# A nanobody against YaaA

The S4 domain-containing protein YaaA poses a problem of mixed chemistry. Its binding site sets oily side chains beside acids, amides and backbone groups, so a partner must cover the former while replacing the hydrogen bonds that the latter make with water. All structures and binding changes here are computational predictions, not observations.

Target sequence: MIIIKYFTIVGDCITLGQFLKEESIVSSGGQAKFYLQDNPVTLNGALENRRGKKIRVGDHLLVDGQEYEFRRED

Starting nanobody: QVQLQESGGGLVQPGGSLRLSCAASGSFSRLLDGGWYRQAPGKQREQVATIFLSGSTMYADSVKGRFTISRDNAKNTVYLQMNSLKPEDTAVYYCNANVMLRGGRLETSWGQGTQVTVSS

A model of the two together, with the target as the first chain:
Amino acid sequence: MIIIKYFTIVGDCITLGQFLKEESIVSSGGQAKFYLQDNPVTLNGALENRRGKKIRVGDHLLVDGQEYEFRRED
Amino acid sequence: QVQLQESGGGLVQPGGSLRLSCAASGSFSRLLDGGWYRQAPGKQREQVATIFLSGSTMYADSVKGRFTISRDNAKNTVYLQMNSLKPEDTAVYYCNANVMLRGGRLETSWGQGTQVTVSS
């Protein structure tokens, strides 16, 4: 069974690299770059490999088979 | 190795309907996301509709209310129901899918395209 995870954005956006750090997938922004070279992700269905890509409320990210939906705290 | 087979395109009158299908086959463990893009002559390819692993959907503003994307996970197939078609919808429609390969790696694949023509 596949379970969607929700991630709460503080502010306007979070970058893909910051997200990877927050989820402990990588330990630094430098590691995020190398991770994305070998482990591409999709943002809203499109391949994304740029650690500086901004993710906003309502976006869907697929990382290592795990879907995340980004939301703001109500 | 993933192959996408598109079907359902054709010529239709304004106001008409078409249903596109995109079947994924090959050596993979499951279909993650699926979507439809379109490209009219002289224009950039644009995202039309996407259906996510969760079943959530996203649509271009120009097709909201007229197009519905859906998926059948048992058949690894993504559908696009296109209603109230307009001449502006004329384009080559491309299926795109993201799959998990055996071993857990992501692979992105594209179909060859299917022509949709909306004309009197």
């Amino acid at each position: 069974m596949i379970i969607i995870k929700y991630f709460t954005i503080v502010g306007d956006c979070i970058t893909l690299g910051q997200f990877l750090k927050e989820e402990s997938i990588v330990s630094s922004g430098g590691q995020a770059k190398f991770y994305l070279q070998d482990n591409p992700v999709t943002l809203n269905g499109a391949l994304e490999n740029r650690r500086g890509k901004k993710i906003r409320v309502g976006d869907h990210l697929l990382v290592d088979g795990q879907e995340y939906e980004f939301r703001r705290e109500d | 190795q993933v192959q996408l087979q598109e079907s359902g395109g054709g010529l239709v009158q304004p106001g008409g309907s078409l249903r596109l299908s995109c079947a994924a086959s090959g050596s993979f463990s499951r279909l993650l996301d699926g979507g439809w893009y379109r490209q009219a002559p002289g224009k950039q390819r644009e995202q039309v509709a996407t259906i996510f692993l969760s079943g959530s959907t996203m649509y271009a503003d120009s097709v909201k209310g007229r197009f519905t994307i859906s998926r059948d996970n048992a058949k690894n197939t993504v559908y696009l129901q296109m209603n109230s078609l307009k001449p502006e919808d004329t384009a080559v429609y491309y299926c795109n899918a993201n799959v998990m390969l055996r071993g857990g790696r992501l692979e992105t694949s594209w179909g060859q395209g299917t022509q949709v023509t909306v004309s009197s």

Numbering runs sequentially along each chain, without an antibody scheme. Substitutions are always in the nanobody, whose binding loops are CDR1, CDR2 and CDR3. Each candidate is built on and compared with the baseline, the best design so far.

## CDR1 and CDR2 along the target's strands

Problem. What does L32K+S54I, spanning CDR1 and CDR2, do to binding?

Solution. The pair is expected to reduce affinity greatly, and no reliable complex emerges. In the baseline, L32 rests against target L62, while S54 touches target I4 and hydrogen-bonds to target E67 through both backbone and side chain. Lysine brings charge to an oily contact and isoleucine lacks the hydroxyl, so either could be responsible.

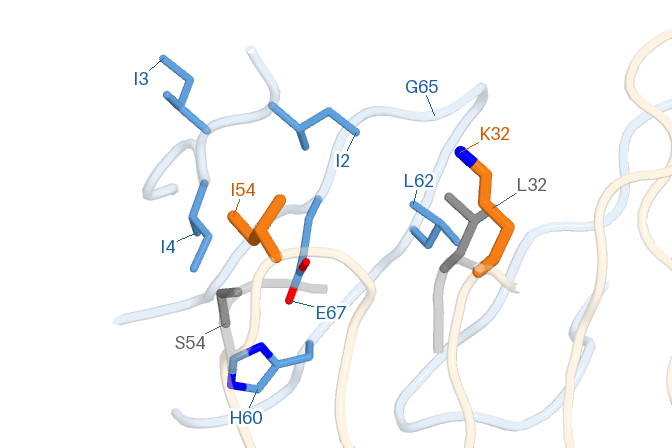
L32K+S54I near target I4, L62 and E67, with old side chains in gray, new ones in orange and target residues in blue. In every panel, a dashed line is a polar contact in that particular model; the description keeps to bonds found in a majority of the models.

Problem. How does S56F in CDR2 fare?

Solution. This candidate is expected to reduce affinity. S56 only grazes target H60 and E69, and with phenylalanine the binding pose becomes uncertain. A large hydrophobic ring may suit this polar edge poorly.

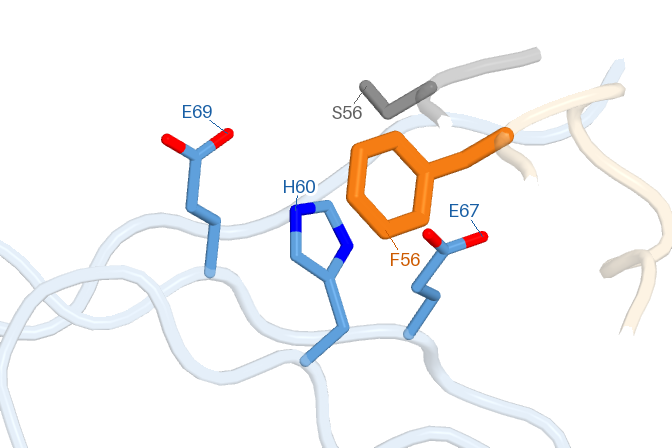
S56F beside target H60, E67 and E69.

Problem. What follows from F52L in CDR2?

Solution. A large reduction in affinity is expected. F52 lies against target N44 and H60, whereas the leucine variant cannot be placed with confidence. Leucine is also hydrophobic, which suggests that the ring's broad, flat shape matters against these planar side chains.

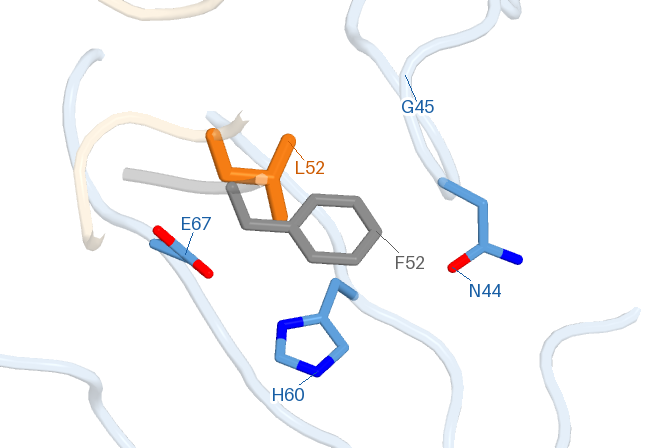
F52L with target N44, H60 and E67.

Problem. What about M58S, also in CDR2?

Solution. Affinity is expected to fall sharply, with no dependable pose. M58 reaches target N44, and serine is probably too short to cover the same surface.

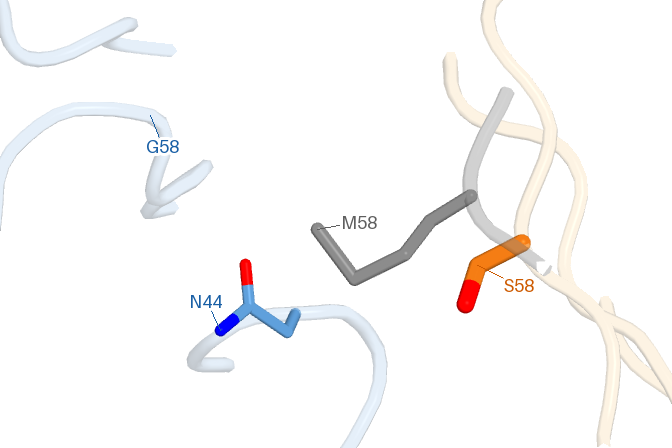
M58S near target N44 and G58.

Problem. How does L53F+N96D, in CDR2 and CDR3, compare?

Solution. Together they are expected to reduce affinity greatly, leaving the complex unresolved. L53 nestles against target I2 and bonds through its backbone to target E67, while N96 just brushes target G45. A bulkier ring could displace CDR2, or the new charge could disturb CDR3; this candidate cannot separate the two.

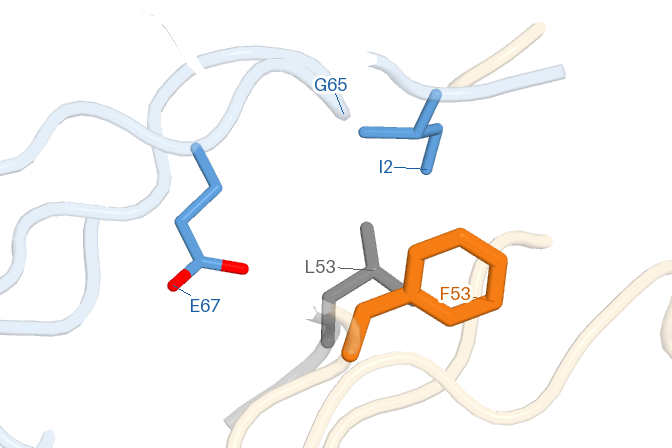
L53F near target I2, G65 and E67.

## CDR3 and the CDR2 strand contacts

Problem. What is the effect of L101G in CDR3?

Solution. It is expected to enhance affinity greatly and enters the baseline. Neither residue keeps a steady hold on the target, so contacts do not explain the gain. Glycine may let the loop adopt a backbone shape that is strained with leucine.

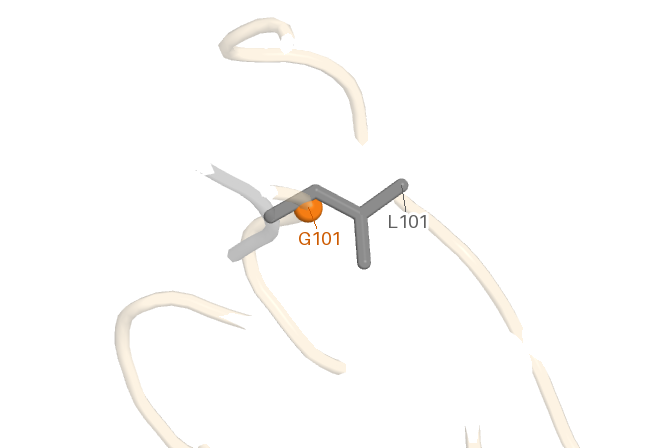
L101G, with no target residue close enough to be drawn.

Problem. What happens with F52T+S56Q in CDR2?

Solution. A steep drop in affinity is expected, and the pose is unreliable. Threonine removes the ring that covers target N44 and H60, and glutamine lengthens a residue that only skims that histidine. The earlier F52L result points toward the ring, though S56Q may contribute.

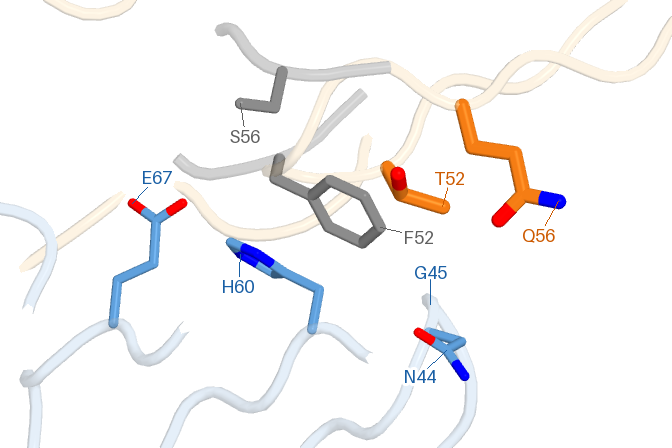
F52T+S56Q near target N44, H60 and E67.

Problem. What does T108S in CDR3 do?

Solution. This substitution is expected to enhance affinity and joins L101G in the baseline. Both residues lie against target L47, so the gain reflects no new partner. Shedding threonine's methyl group may ease a tight fit or free the backbone.

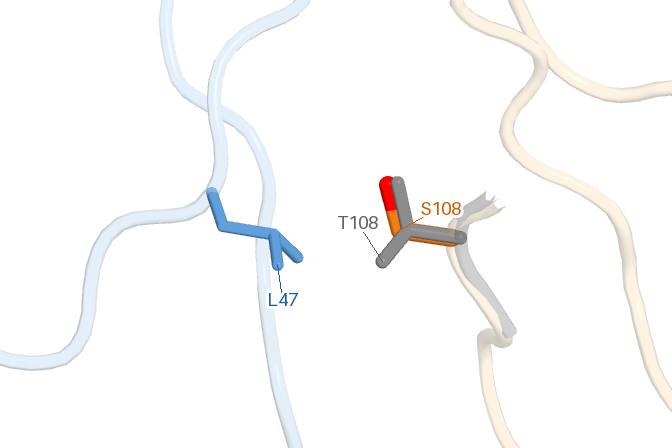
T108S beside target L47.

Problem. How does S54R in CDR2 fare?

Solution. It is expected to reduce affinity greatly. Arginine still touches target I4 but loses both hydrogen bonds to target E67, despite its complementary charge. Elsewhere, D33 and N98 let go of target T42, while R30, S56 and M100 gain contacts with target I2, H60 and G65, respectively. The long side chain seems to shift the interface away from a fit that serine's small size allows.

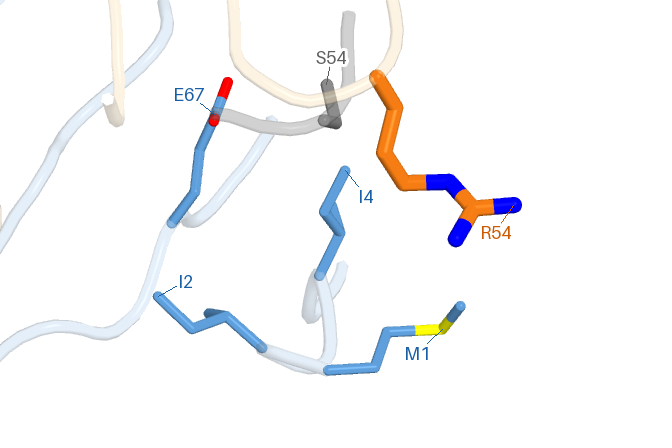
S54R with target I2, I4 and E67.

## Around target L62, T42 and N44

Problem. What follows from L32N in CDR1?

Solution. Reduced affinity is expected. Asparagine still meets target L62, and L53 now does too, while L106 gains target V41 and L47. These additions apparently cannot offset pressing an amide against a hydrocarbon that offers it no hydrogen bond.

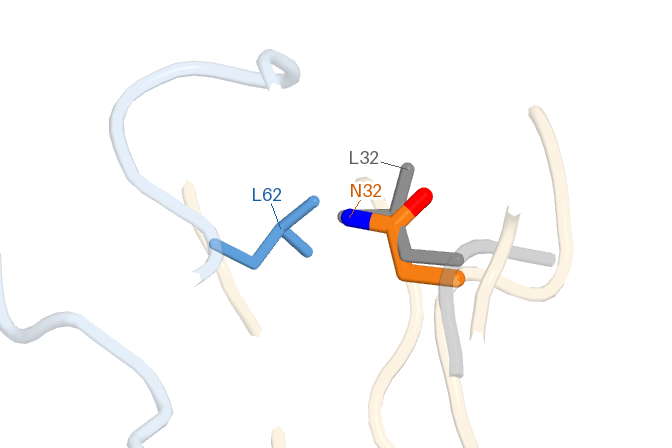
L32N beside target L62.

Problem. What about L32F+N98Q, in CDR1 and CDR3?

Solution. The combination is expected to reduce affinity greatly and gives no trustworthy pose. L32 contacts target L62; N98 rests on target T42 and hydrogen-bonds to the backbone of target G45. Both replacements keep the general chemistry but add size, so crowding or a misplaced amide is plausible.

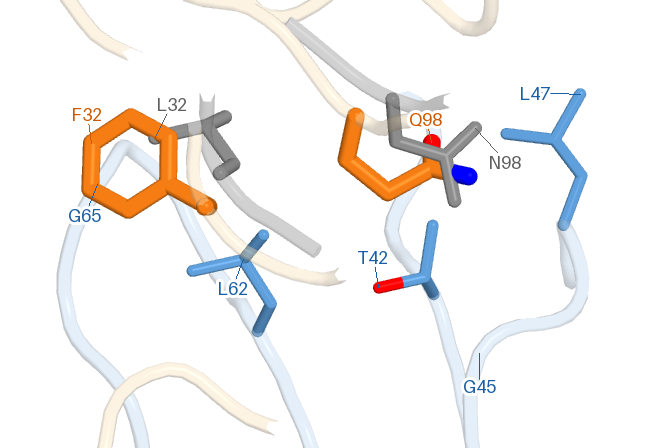
L32F+N98Q near target T42, G45 and L62.

Problem. How does D33N+M58R, in CDR1 and CDR2, compare?

Solution. The pair is expected to enhance affinity, and both substitutions pass into the baseline. N33 keeps the hydrogen bond to target T42, and R58 retains the packing against target N44. A neutral amide costs less to bury than a carboxylate, and arginine has the reach that serine lacks at 58. The shift toward positive charge may also suit the site's acids, but the contacts are unchanged and neither substitution can be credited alone.

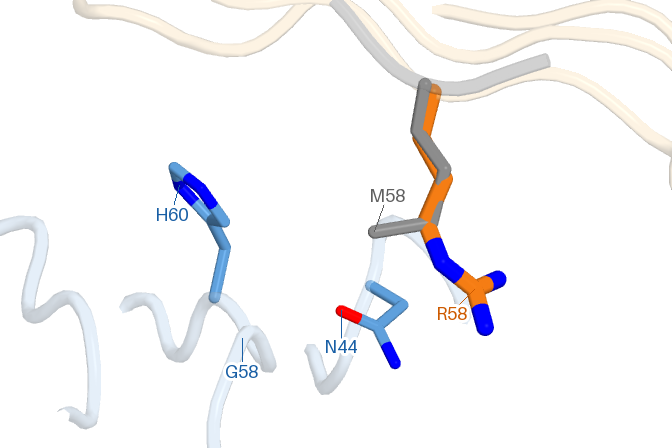
M58R near target N44, G58 and H60.

## CDR3 positions beside the site

Problem. What does V99F in CDR3 do?

Solution. Affinity is expected to decline. Neither side chain engages the target consistently, so contacts offer no explanation. The larger ring might alter how the loop folds.

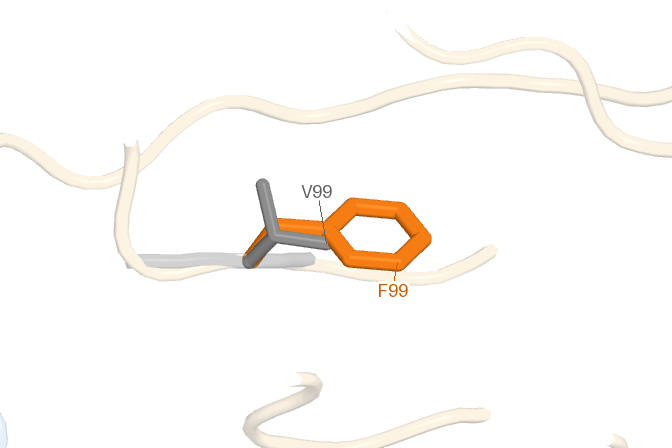
V99F, with no target residue near enough to appear.

Problem. What is the effect of N96G, at the base of CDR3?

Solution. It is expected to reduce affinity greatly. The faint contact with target G45 disappears, and L106 trades target P40 for target L62. That distant change suggests N96 helps position the loop, a role glycine may be too small and flexible to fill.

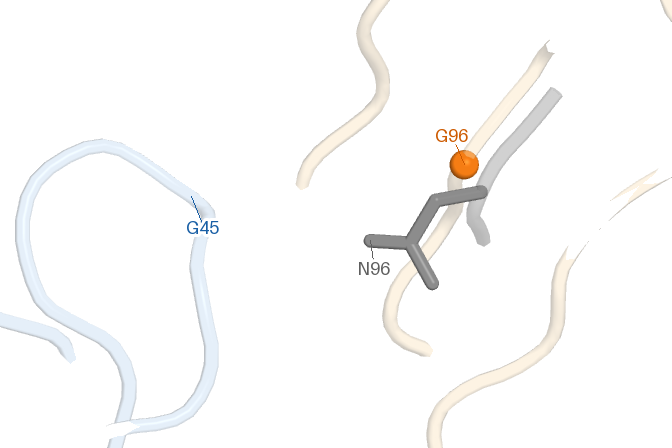
N96G beside target G45.

## Facing target H60 and the surrounding loops

Problem. What happens with L32W+F52K, in CDR1 and CDR2?

Solution. A large loss of affinity is expected, with no credible pose. Tryptophan is much bulkier than the leucine against target L62, and lysine removes the ring that now spans target N44, H60 and E67. A possible salt bridge to that glutamate evidently does not rescue the pair, though the two effects cannot be separated.

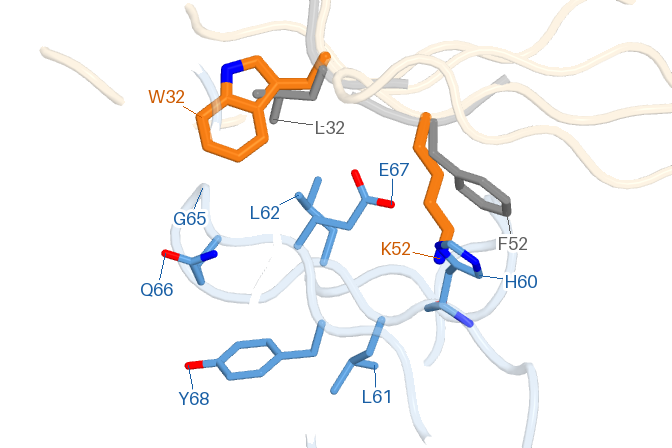
L32W+F52K, laid onto the baseline's pose, near target H60, L62 and E67.

Problem. How does L106Y in CDR3 fare?

Solution. This candidate is expected to reduce affinity greatly. Leucine sits on target P40 and T42. Tyrosine keeps T42 but leaves P40, packing on target V41 and L62 and hydrogen-bonding to the backbone of target D64 and G65. The added contacts may come at the price of a displaced loop or a poorer fit.

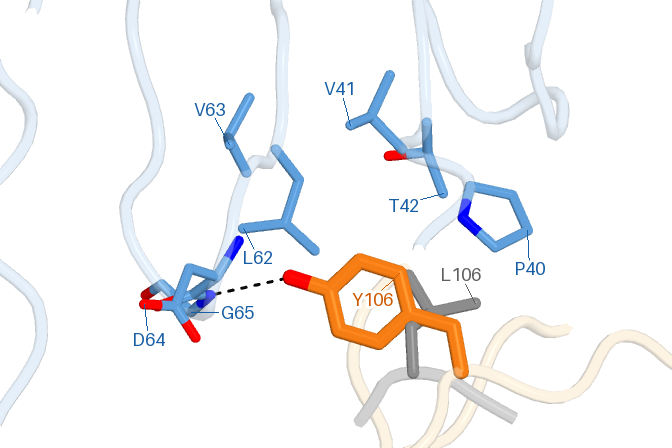
L106Y among target P40, T42, L62, D64 and G65.

Problem. What follows from M100L in CDR3?

Solution. It is expected to reduce affinity. Methionine lightly touches target D64 and G65, whereas leucine makes no lasting contact. The shorter, branched side chain may fail to reach, although so faint a contact is only a tentative explanation.

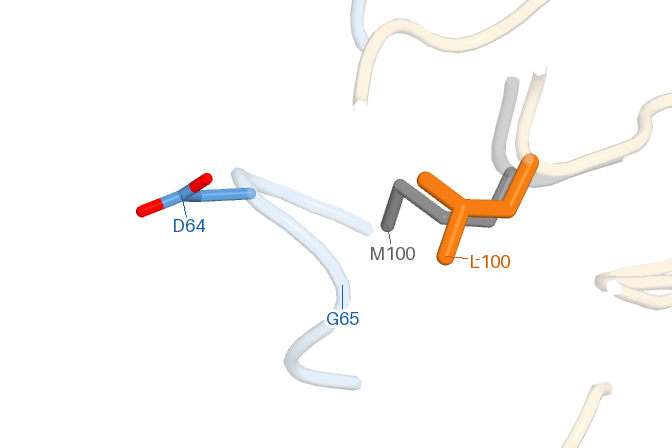
M100L near target D64 and G65.

Problem. What about L106I in CDR3?

Solution. A reduction in affinity is expected. Isoleucine keeps target P40 but exchanges target T42 for L62. Since it matches leucine in size and oiliness, branching probably matters: like tyrosine, it fails to cover P40 and T42 together.

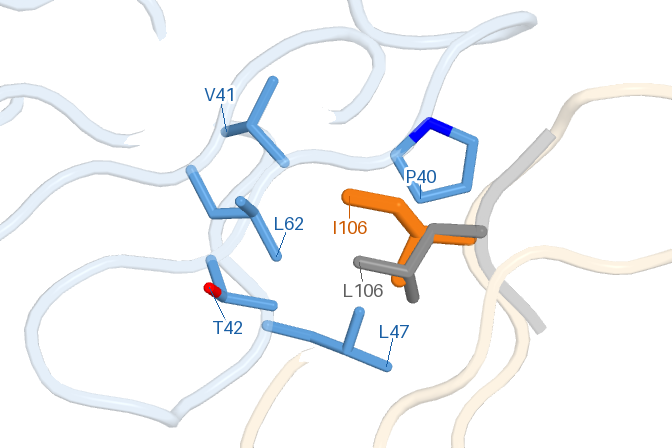
L106I with target P40, T42 and L62.

## The whole interface

The best design carries D33N+M58R+L101G+T108S. It has a confidently modelled interface and is expected to enhance affinity greatly over the start.

Final nanobody: QVQLQESGGGLVQPGGSLRLSCAASGSFSRLLNGGWYRQAPGKQREQVATIFLSGSTRYADSVKGRFTISRDNAKNTVYLQMNSLKPEDTAVYYCNANVMGRGGRLESSWGQGTQVTVSS

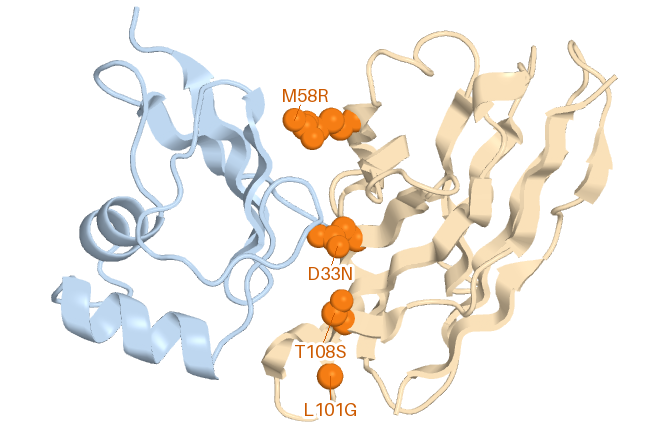
The final complex, with the target in pale blue, the nanobody in pale orange and side chains that differ from the start as orange spheres.

The predictions favor a closely fitted CDR2: an aromatic F52 over target N44, H60 and E67, L53 against target I2, and a small S54 beside target I4, with the latter two hydrogen-bonding to E67. Position 58 appears to need a long side chain reaching target N44, and position 32 a moderately sized hydrophobe on target L62.

Along the target's loops, the favored design places the amides N33 and N98 at target T42, L106 across target P40 and T42, and a small S108 against target L47. N98, framework Q47 and R105 bond to the target backbone at G45, N44 and D38, respectively, though the individual importance of these bonds is untested. Glycine at 101 and the original N96, V99 and M100 are preferred despite little direct contact.

The predictions argue against losing the ring at 52, shortening 58, making 32 polar, adding bulk at 54, 56 or 99, and reshaping 106. Extra contacts are no guarantee of improvement when they displace ones that already fit.